A lone cysteine, set in a helix between a glutamate and a lysine, marks the site studied here on an XRE family transcriptional regulator from Arcobacteraceae. The binder is a nanobody. Structures are modelled, and every verdict on binding comes from a computed assessment of the interface, not from a measurement.

Target: MTKEEFCYRLKELNLIQKDFANIAHIPYSTLNNWGTMANGKIIPVPSWVKPFLEYYNKSKSFDILRHQIFKAISVEDIKK

Starting nanobody: QVQLQESGGGLVQSGGSLRLSCAASRNISDLIEIGWYRQAPGNQRELVASITSGGRINYVDSVKGRFTISRDIAENTVYLQMNSLNPEDTAVYYCKGWSEEEDRWVDYWGKGTQVTVSS

Modelled complex:
Amino acid sequence: MTKEEFCYRLKELNLIQKDFANIAHIPYSTLNNWGTMANGKIIPVPSWVKPFLEYYNKSKSFDILRHQIFKAISVEDIKK
Amino acid sequence: QVQLQESGGGLVQSGGSLRLSCAASRNISDLIEIGWYRQAPGNQRELVASITSGGRINYVDSVKGRFTISRDIAENTVYLQMNSLNPEDTAVYYCKGWSEEEDRWVDYWGKGTQVTVSS
Repeated sequence: MTKEEFCYRLKELNLIQKDFANIAHIPYSTLNNWGTMANGKIIPVPSWVKPFLEYYNKSKSFDILRHQIFKAISVEDIKK
Repeated sequence: QVQLQESGGGLVQSGGSLRLSCAASRNISDLIEIGWYRQAPGNQRELVASITSGGRINYVDSVKGRFTISRDIAENTVYLQMNSLNPEDTAVYYCKGWSEEEDRWVDYWGKGTQVTVSS
């Protein structure tokens, strides 16, 4: 995963880089080094980030669905 | 905030060439991606070509082999060399970039430059 791909995926999830650092429990400064040059090489986005974002996206979709179901159940109770 | 200013548009005969320039108000390597969009009258704005901060280049199929995007980081400028132009390339060409500003993703658009290709 390139830094550009990482940023694009965050944008799709409505996250900024600071949000990801908080969610993943890493320092923001560590995240900022991804894609920068060090010792003649680009610091890669770590390999765990891509599956982490995939699982985060699935968890977010599940929470949205669960919340919508809970909201629908609550409306039914109120009608009673 | 980034300001983008296009130049190099004009009238050219079919088969001719033009070179568009997009000058940025700050370092273009700080943008995640910068490139060119175009809009013909009555149509939606479409991607033409783009280049990422890491140097990855993308083209729409209709311009592959005819257009070349390039950048000069020292001059904060992105170029679009347009060869073998045809009347279907007539449009307003916009420079577009995007980046993270402190608390959101921001798109930056230039004002556009007219390209007219006569038959």

Numbering runs sequentially along each chain, without an antibody scheme. Every change is made in the nanobody and judged against the best design so far, initially the starting one.

What happens with p.Ile32Leu and p.Thr52Asp together? Ile32 in CDR1 rests on the target's Glu4 and Cys7, and Thr52 in CDR2 also lies against Glu4. The pair is expected to hurt, and no reliable pose emerges. Aspartate may repel Glu4, though leucine's different shape could also matter.

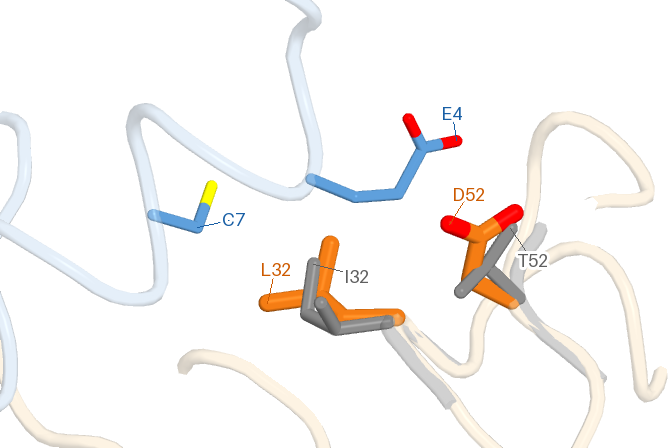
Changes p.Ile32Leu and p.Thr52Asp overlaid on the earlier pose near Glu4 and Cys7, with old side chains gray, new ones orange and target residues blue. Each close-up shows one of several predicted models, with close polar atoms joined by dashes; some don't hold up in repeat predictions, and the text doesn't count them.

How does p.Ser53Glu fare alongside p.Asp107His? Ser53 in CDR2 hydrogen-bonds to the target's Glu4, while Asp107 in CDR3 forms a salt bridge with its Lys11. Predicted binding is reduced, and the nanobody's placement becomes uncertain. Either a new acid beside Glu4 or the removal of Lys11's charge partner could be responsible.

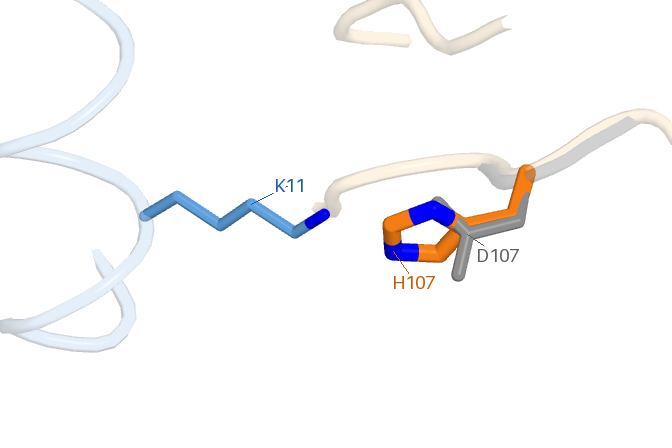
Change p.Asp107His overlaid on the earlier pose beside target Lys11.

Suppose p.Ser53Ile is paired with p.Trp98Phe? Ser53 has its bond to Glu4, and Trp98 in CDR3 covers the target's Cys7, Tyr8 and Lys11. This is predicted to improve binding, and both changes are kept. Phe98 holds Tyr8 and Lys11, while Ile53 only grazes Lys3 and Gly35. The nanobody's Glu33 gains a hydrogen bond to Tyr8 and its Trp105 reaches Gln17, although Gly54 loses a backbone bond to Glu4 and Glu100 leaves Ile16. The smaller ring may let the loops settle differently, but neither change can be credited alone.

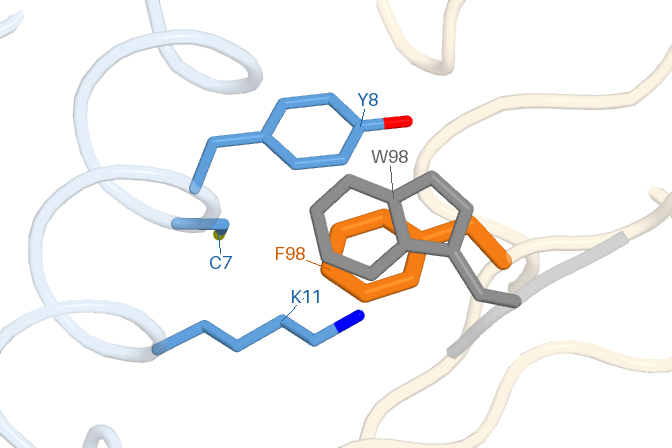
Change p.Trp98Phe with target Cys7, Tyr8 and Lys11.

What does p.Ile32Asn do by itself? Ile32 lies against the target's Glu4 and Cys7. Predicted binding is greatly reduced, with no dependable pose. A polar amide is probably a poor cover for the largely nonpolar cysteine.

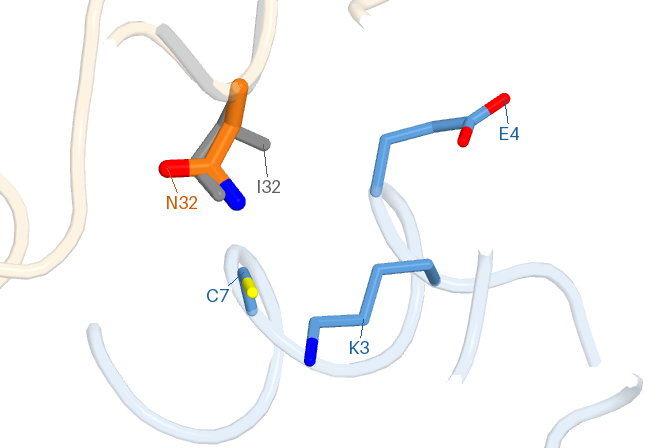
Change p.Ile32Asn overlaid on the earlier pose near target Lys3, Glu4 and Cys7.

What follows from p.Arg56His with p.Phe98Trp? Arg56 in CDR2 touches the target's Thr2 and forms a salt bridge with Glu4; Phe98 sits on Tyr8 and Lys11. The combination is predicted to impair binding. Trp98 regains Cys7, Thr52 bonds to Glu4 and Glu100 returns to Ile16, but His56 scarcely reaches Glu4. The lost salt bridge may outweigh those gains, or the larger ring may itself be a cost.

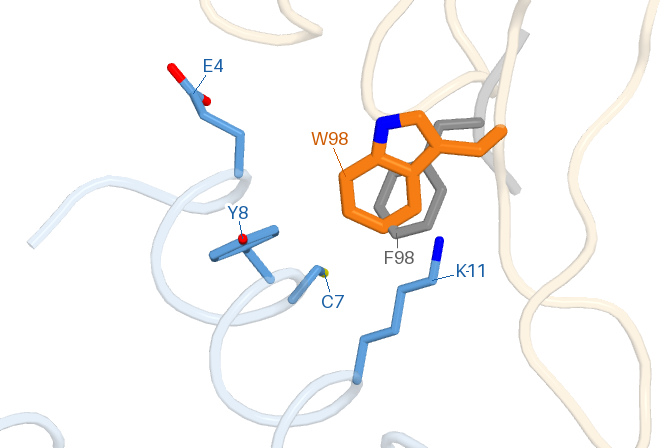
Change p.Phe98Trp with target Glu4, Cys7, Tyr8 and Lys11.

And if p.Phe98Trp comes with p.Glu33Gln? Glu33 in CDR1 hydrogen-bonds to the target's Tyr8, which Phe98 contacts along with Lys11. These changes are expected to hurt. Gln33 makes no lasting contact, and Trp98 lies on Cys7 and Tyr8 without Lys11, though Glu100 recovers Ile16. A neutral amide may hold the tyrosine hydroxyl less well than a carboxylate, but the tryptophan again clouds the cause.

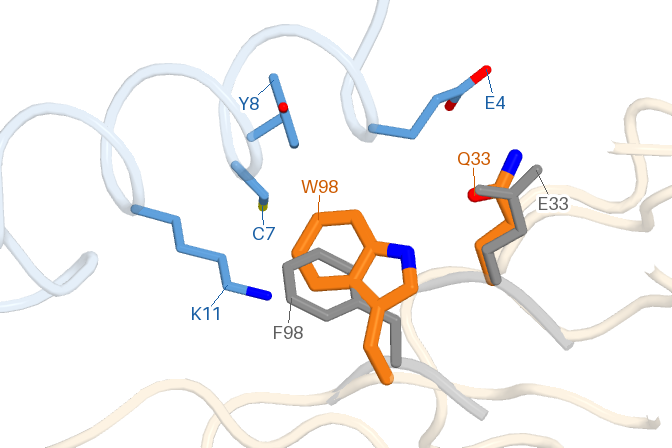
Changes p.Phe98Trp and p.Glu33Gln with target Glu4, Cys7, Tyr8 and Lys11.

Where do p.Arg56Gln and p.Lys96Tyr lead? Arg56 meets the target's Thr2 and Glu4, while Lys96 in CDR3 just brushes Tyr8. Predicted binding is sharply reduced, and the model finds no convincing arrangement. Glutamine cannot form a salt bridge, and tyrosine may crowd the base of CDR3.

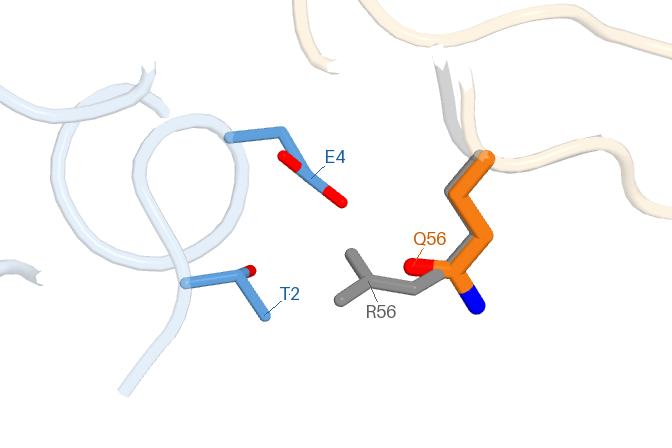
Change p.Arg56Gln overlaid on the earlier pose near target Thr2 and Glu4.

What is the effect of p.Trp105Ile? Trp105 in CDR3 spans the target's Cys7, Leu10, Lys11, Ile16 and Gln17, and hydrogen-bonds to the backbone of Leu15. The change is expected to hurt badly, and no trustworthy pose remains. Isoleucine is hydrophobic too, but it has neither the indole's breadth nor its NH donor, which likely explains the loss.

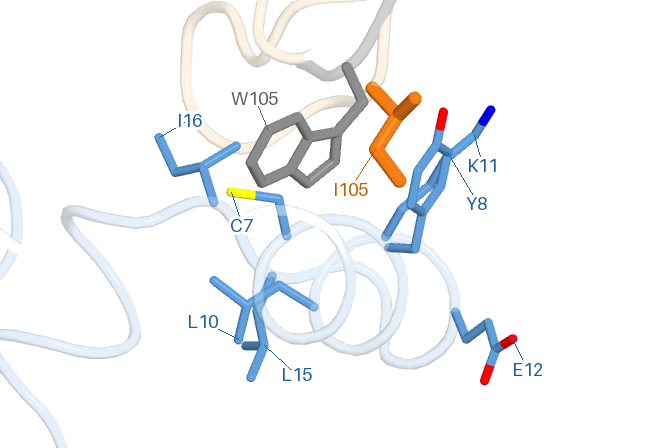
Change p.Trp105Ile overlaid on the earlier pose among target Cys7, Leu10, Lys11, Leu15 and Ile16.

How about p.Glu100Tyr? Glu100 in CDR3 lies against the target's Gln17 and hydrogen-bonds to both its side chain and its backbone. Tyrosine is predicted to impair binding severely, leaving the pose unresolved. A carboxylate can accept two bonds at close quarters, which a bulky ring with one hydroxyl probably cannot reproduce.

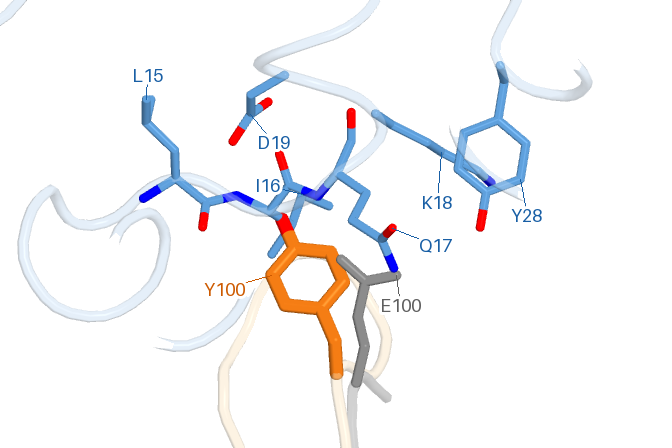
Change p.Glu100Tyr overlaid on the earlier pose near target Ile16, Gln17, Lys18 and Tyr28.

What comes of p.Arg56Leu alone? Arg56 contacts the target's Thr2 and pairs with Glu4. Predicted binding is reduced. Leu56 only skims Glu4 and Ile42. This single change shows that the arginine matters, presumably for its charge and reach, consistent with the histidine and glutamine designs.

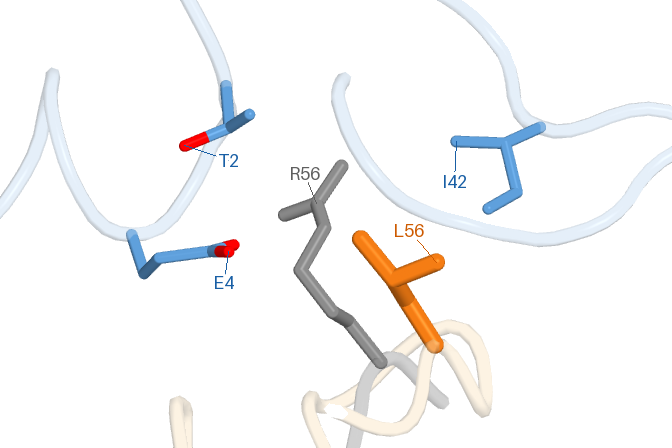
Change p.Arg56Leu with target Thr2, Glu4 and Ile42.

How do p.Asp103Ser and p.Asp107Gly work out in CDR3? Asp103 makes glancing contact with the target's Ile16, and Asp107 pairs with Lys11. Together they are expected to hurt considerably, and no pose can be trusted. Losing the salt bridge is a plausible cause, as is a loop loosened by glycine.

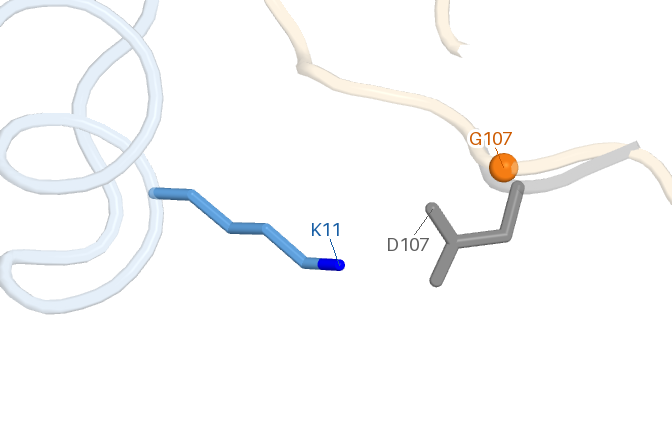
Change p.Asp107Gly overlaid on the earlier pose beside target Lys11.

What does p.Phe98Val bring? Phe98 presses on the target's Tyr8 and Lys11. Predicted binding is much reduced, with no well-defined complex. Valine is probably too short to reach these residues, whereas both aromatic side chains tried here contact Tyr8.

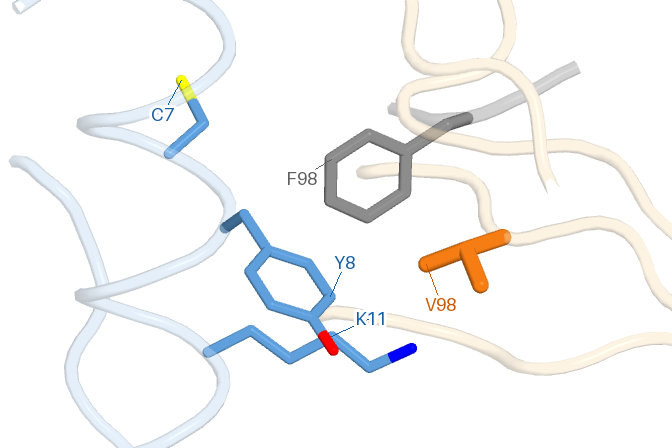
Change p.Phe98Val with target Cys7, Tyr8 and Lys11.

What if p.Arg104Glu accompanies p.Asp107Gly? Arg104 in CDR3 hardly meets the target's Ile16, while Asp107 has its salt bridge to Lys11. The pair is predicted to impair binding greatly, again without a reliable pose. All three designs replacing Asp107 fall behind, which suggests that it matters, but each carries a second change.

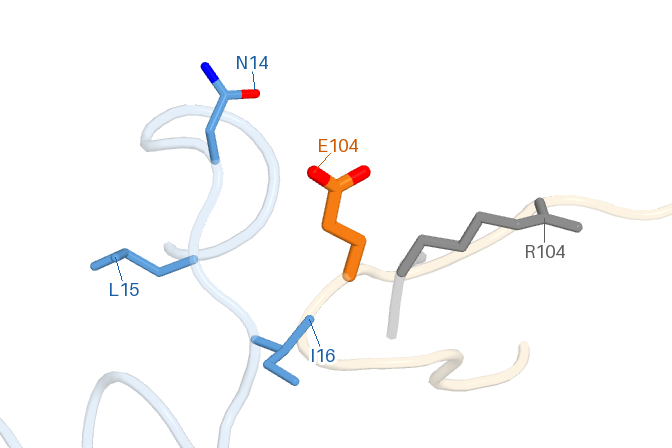
Change p.Arg104Glu overlaid on the earlier pose near target Asn14, Leu15 and Ile16.

How does p.Ile32Ser compare? Ile32 still covers the target's Glu4 and Cys7. Serine is expected to hurt a great deal, and the placement is uncertain. Together with asparagine, it suggests that this position needs a nonpolar surface.

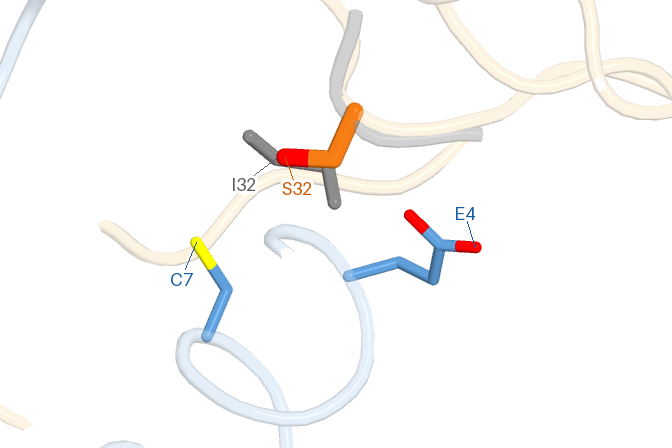
Change p.Ile32Ser overlaid on the earlier pose near target Glu4 and Cys7.

What happens with p.Gly54Thr? Gly54 in CDR2 makes only faint contact with the target's Gly35 and Ile42. Predicted binding is improved, and the change is carried forward. Thr54 hydrogen-bonds to Glu4 and nestles against both Glu4 and Ile42. The nanobody's Thr52 also bonds to Glu4, and its Arg56 gains a salt bridge with Glu5. Threonine seems to suit this mixed spot, offering a hydroxyl to the acid and a methyl to the isoleucine.

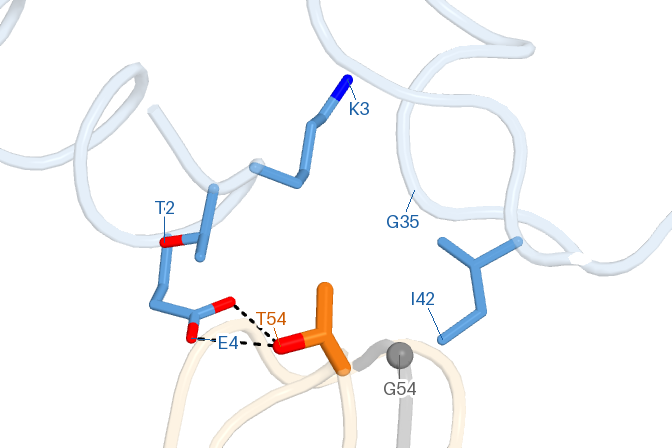
Change p.Gly54Thr with target Thr2, Lys3, Glu4, Gly35 and Ile42.

What does p.Ile53Tyr do next door? Ile53 now leans on the target's Lys3. The change is predicted to impair binding strongly. Tyr53 contacts Lys3 and Gly35 and bonds to the backbone of Trp34, while Phe98 reaches Cys7. However, Thr54 loses its bond to Glu4 and Arg56 its bridge to Glu5. The ring probably shifts CDR2, trading those interactions for less useful ones.

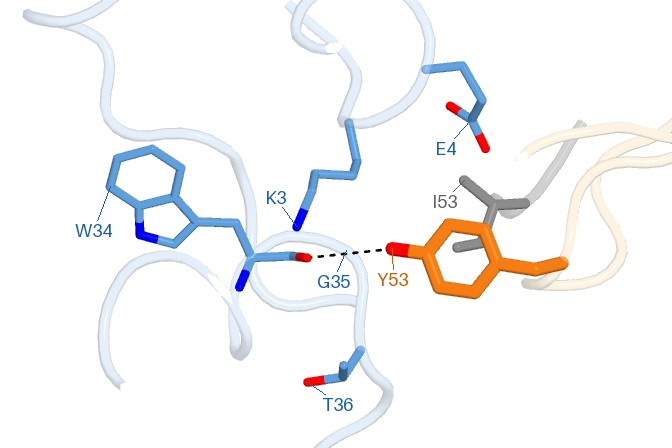
Change p.Ile53Tyr with target Lys3, Glu4, Trp34 and Gly35.

How do p.Ile32Val and p.Ser99Gly fare together? Ile32 sits on the target's Glu4 and Cys7, and Ser99 in CDR3 has no stable contact. The pair is expected to help, and both changes stay. Val32 keeps those contacts and adds Tyr8, while Gly99 remains off the target. The nanobody's Ile53 also settles on Glu4, and its Asp103 on Ile16. A smaller nonpolar side chain may allow a closer fit, or glycine may relax CDR3; the two cannot be separated.

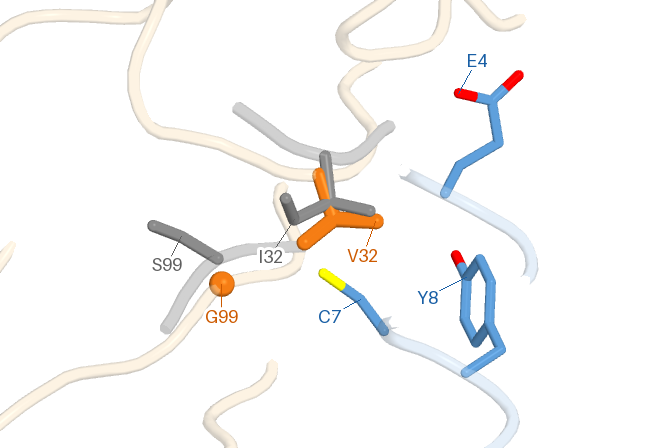
Changes p.Ile32Val and p.Ser99Gly with target Glu4, Cys7 and Tyr8.

What results from p.Glu33His with p.Ile53Arg? Glu33 bonds to the target's Tyr8, and Ile53 lies against Lys3 and Glu4. Predicted binding is heavily reduced. His33 keeps the bond and rests on Tyr8. Arg53 bonds to the backbone of the target's Asn32 but brings positive charge close to Lys3. Val32 leaves Tyr8, Thr52 loses its bond to Glu4, and Thr54 no longer lies snugly on Glu4. Repulsion from Lys3 is a likely contributor, though histidine's part is unknown.

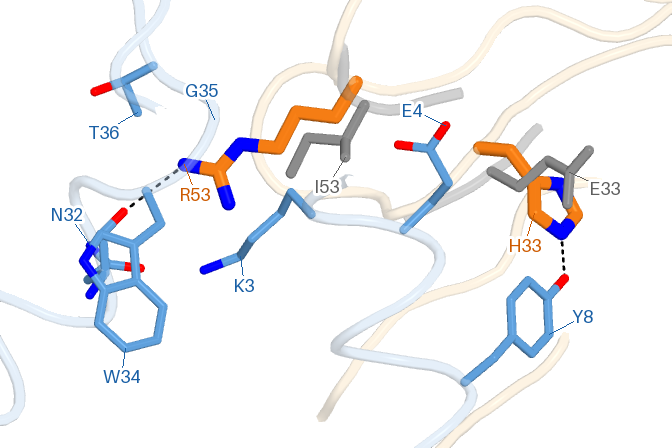
Changes p.Glu33His and p.Ile53Arg with target Lys3, Glu4, Tyr8 and Asn32.

The best design overall carries p.Ile32Val, p.Ser53Ile, p.Gly54Thr, p.Trp98Phe and p.Ser99Gly. Its predicted binding is greatly improved over the start, with moderate confidence in the modelled interface.

Final nanobody: QVQLQESGGGLVQSGGSLRLSCAASRNISDLVEIGWYRQAPGNQRELVASITITGRINYVDSVKGRFTISRDIAENTVYLQMNSLNPEDTAVYYCKGFGEEEDRWVDYWGKGTQVTVSS

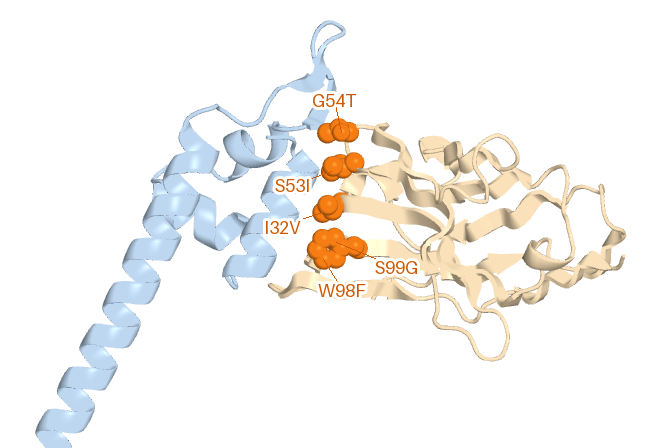
The whole final complex, with the target pale blue, the nanobody pale orange and the side chains that differ from the start as orange spheres.

For this target, the predictions favor nonpolar cover over the helix face bearing Cys7, Tyr8, Leu10 and Lys11. The nanobody supplies it with a compact branched side chain at 32, an aromatic ring at 98, and tryptophan at 105, which also bonds to the Leu15 backbone. Polar partners surround this core: threonines at 52 and 54 for Glu4, arginine at 56 for Glu4 or Glu5, and glutamates at 33 for Tyr8 and at 100 for Gln17. Isoleucine fits at 53, beside Lys3. Asp107 seems worth keeping, although its bridge to Lys11 is not among the final contacts.

The predictions disfavor polar residues at 32, small aliphatic ones at 98 or 105, tyrosine at 53 or 100, and the loss of Arg56. Less certainly, they also argue against placing an acid beside the target's Glu4 or a positive charge beside its Lys3.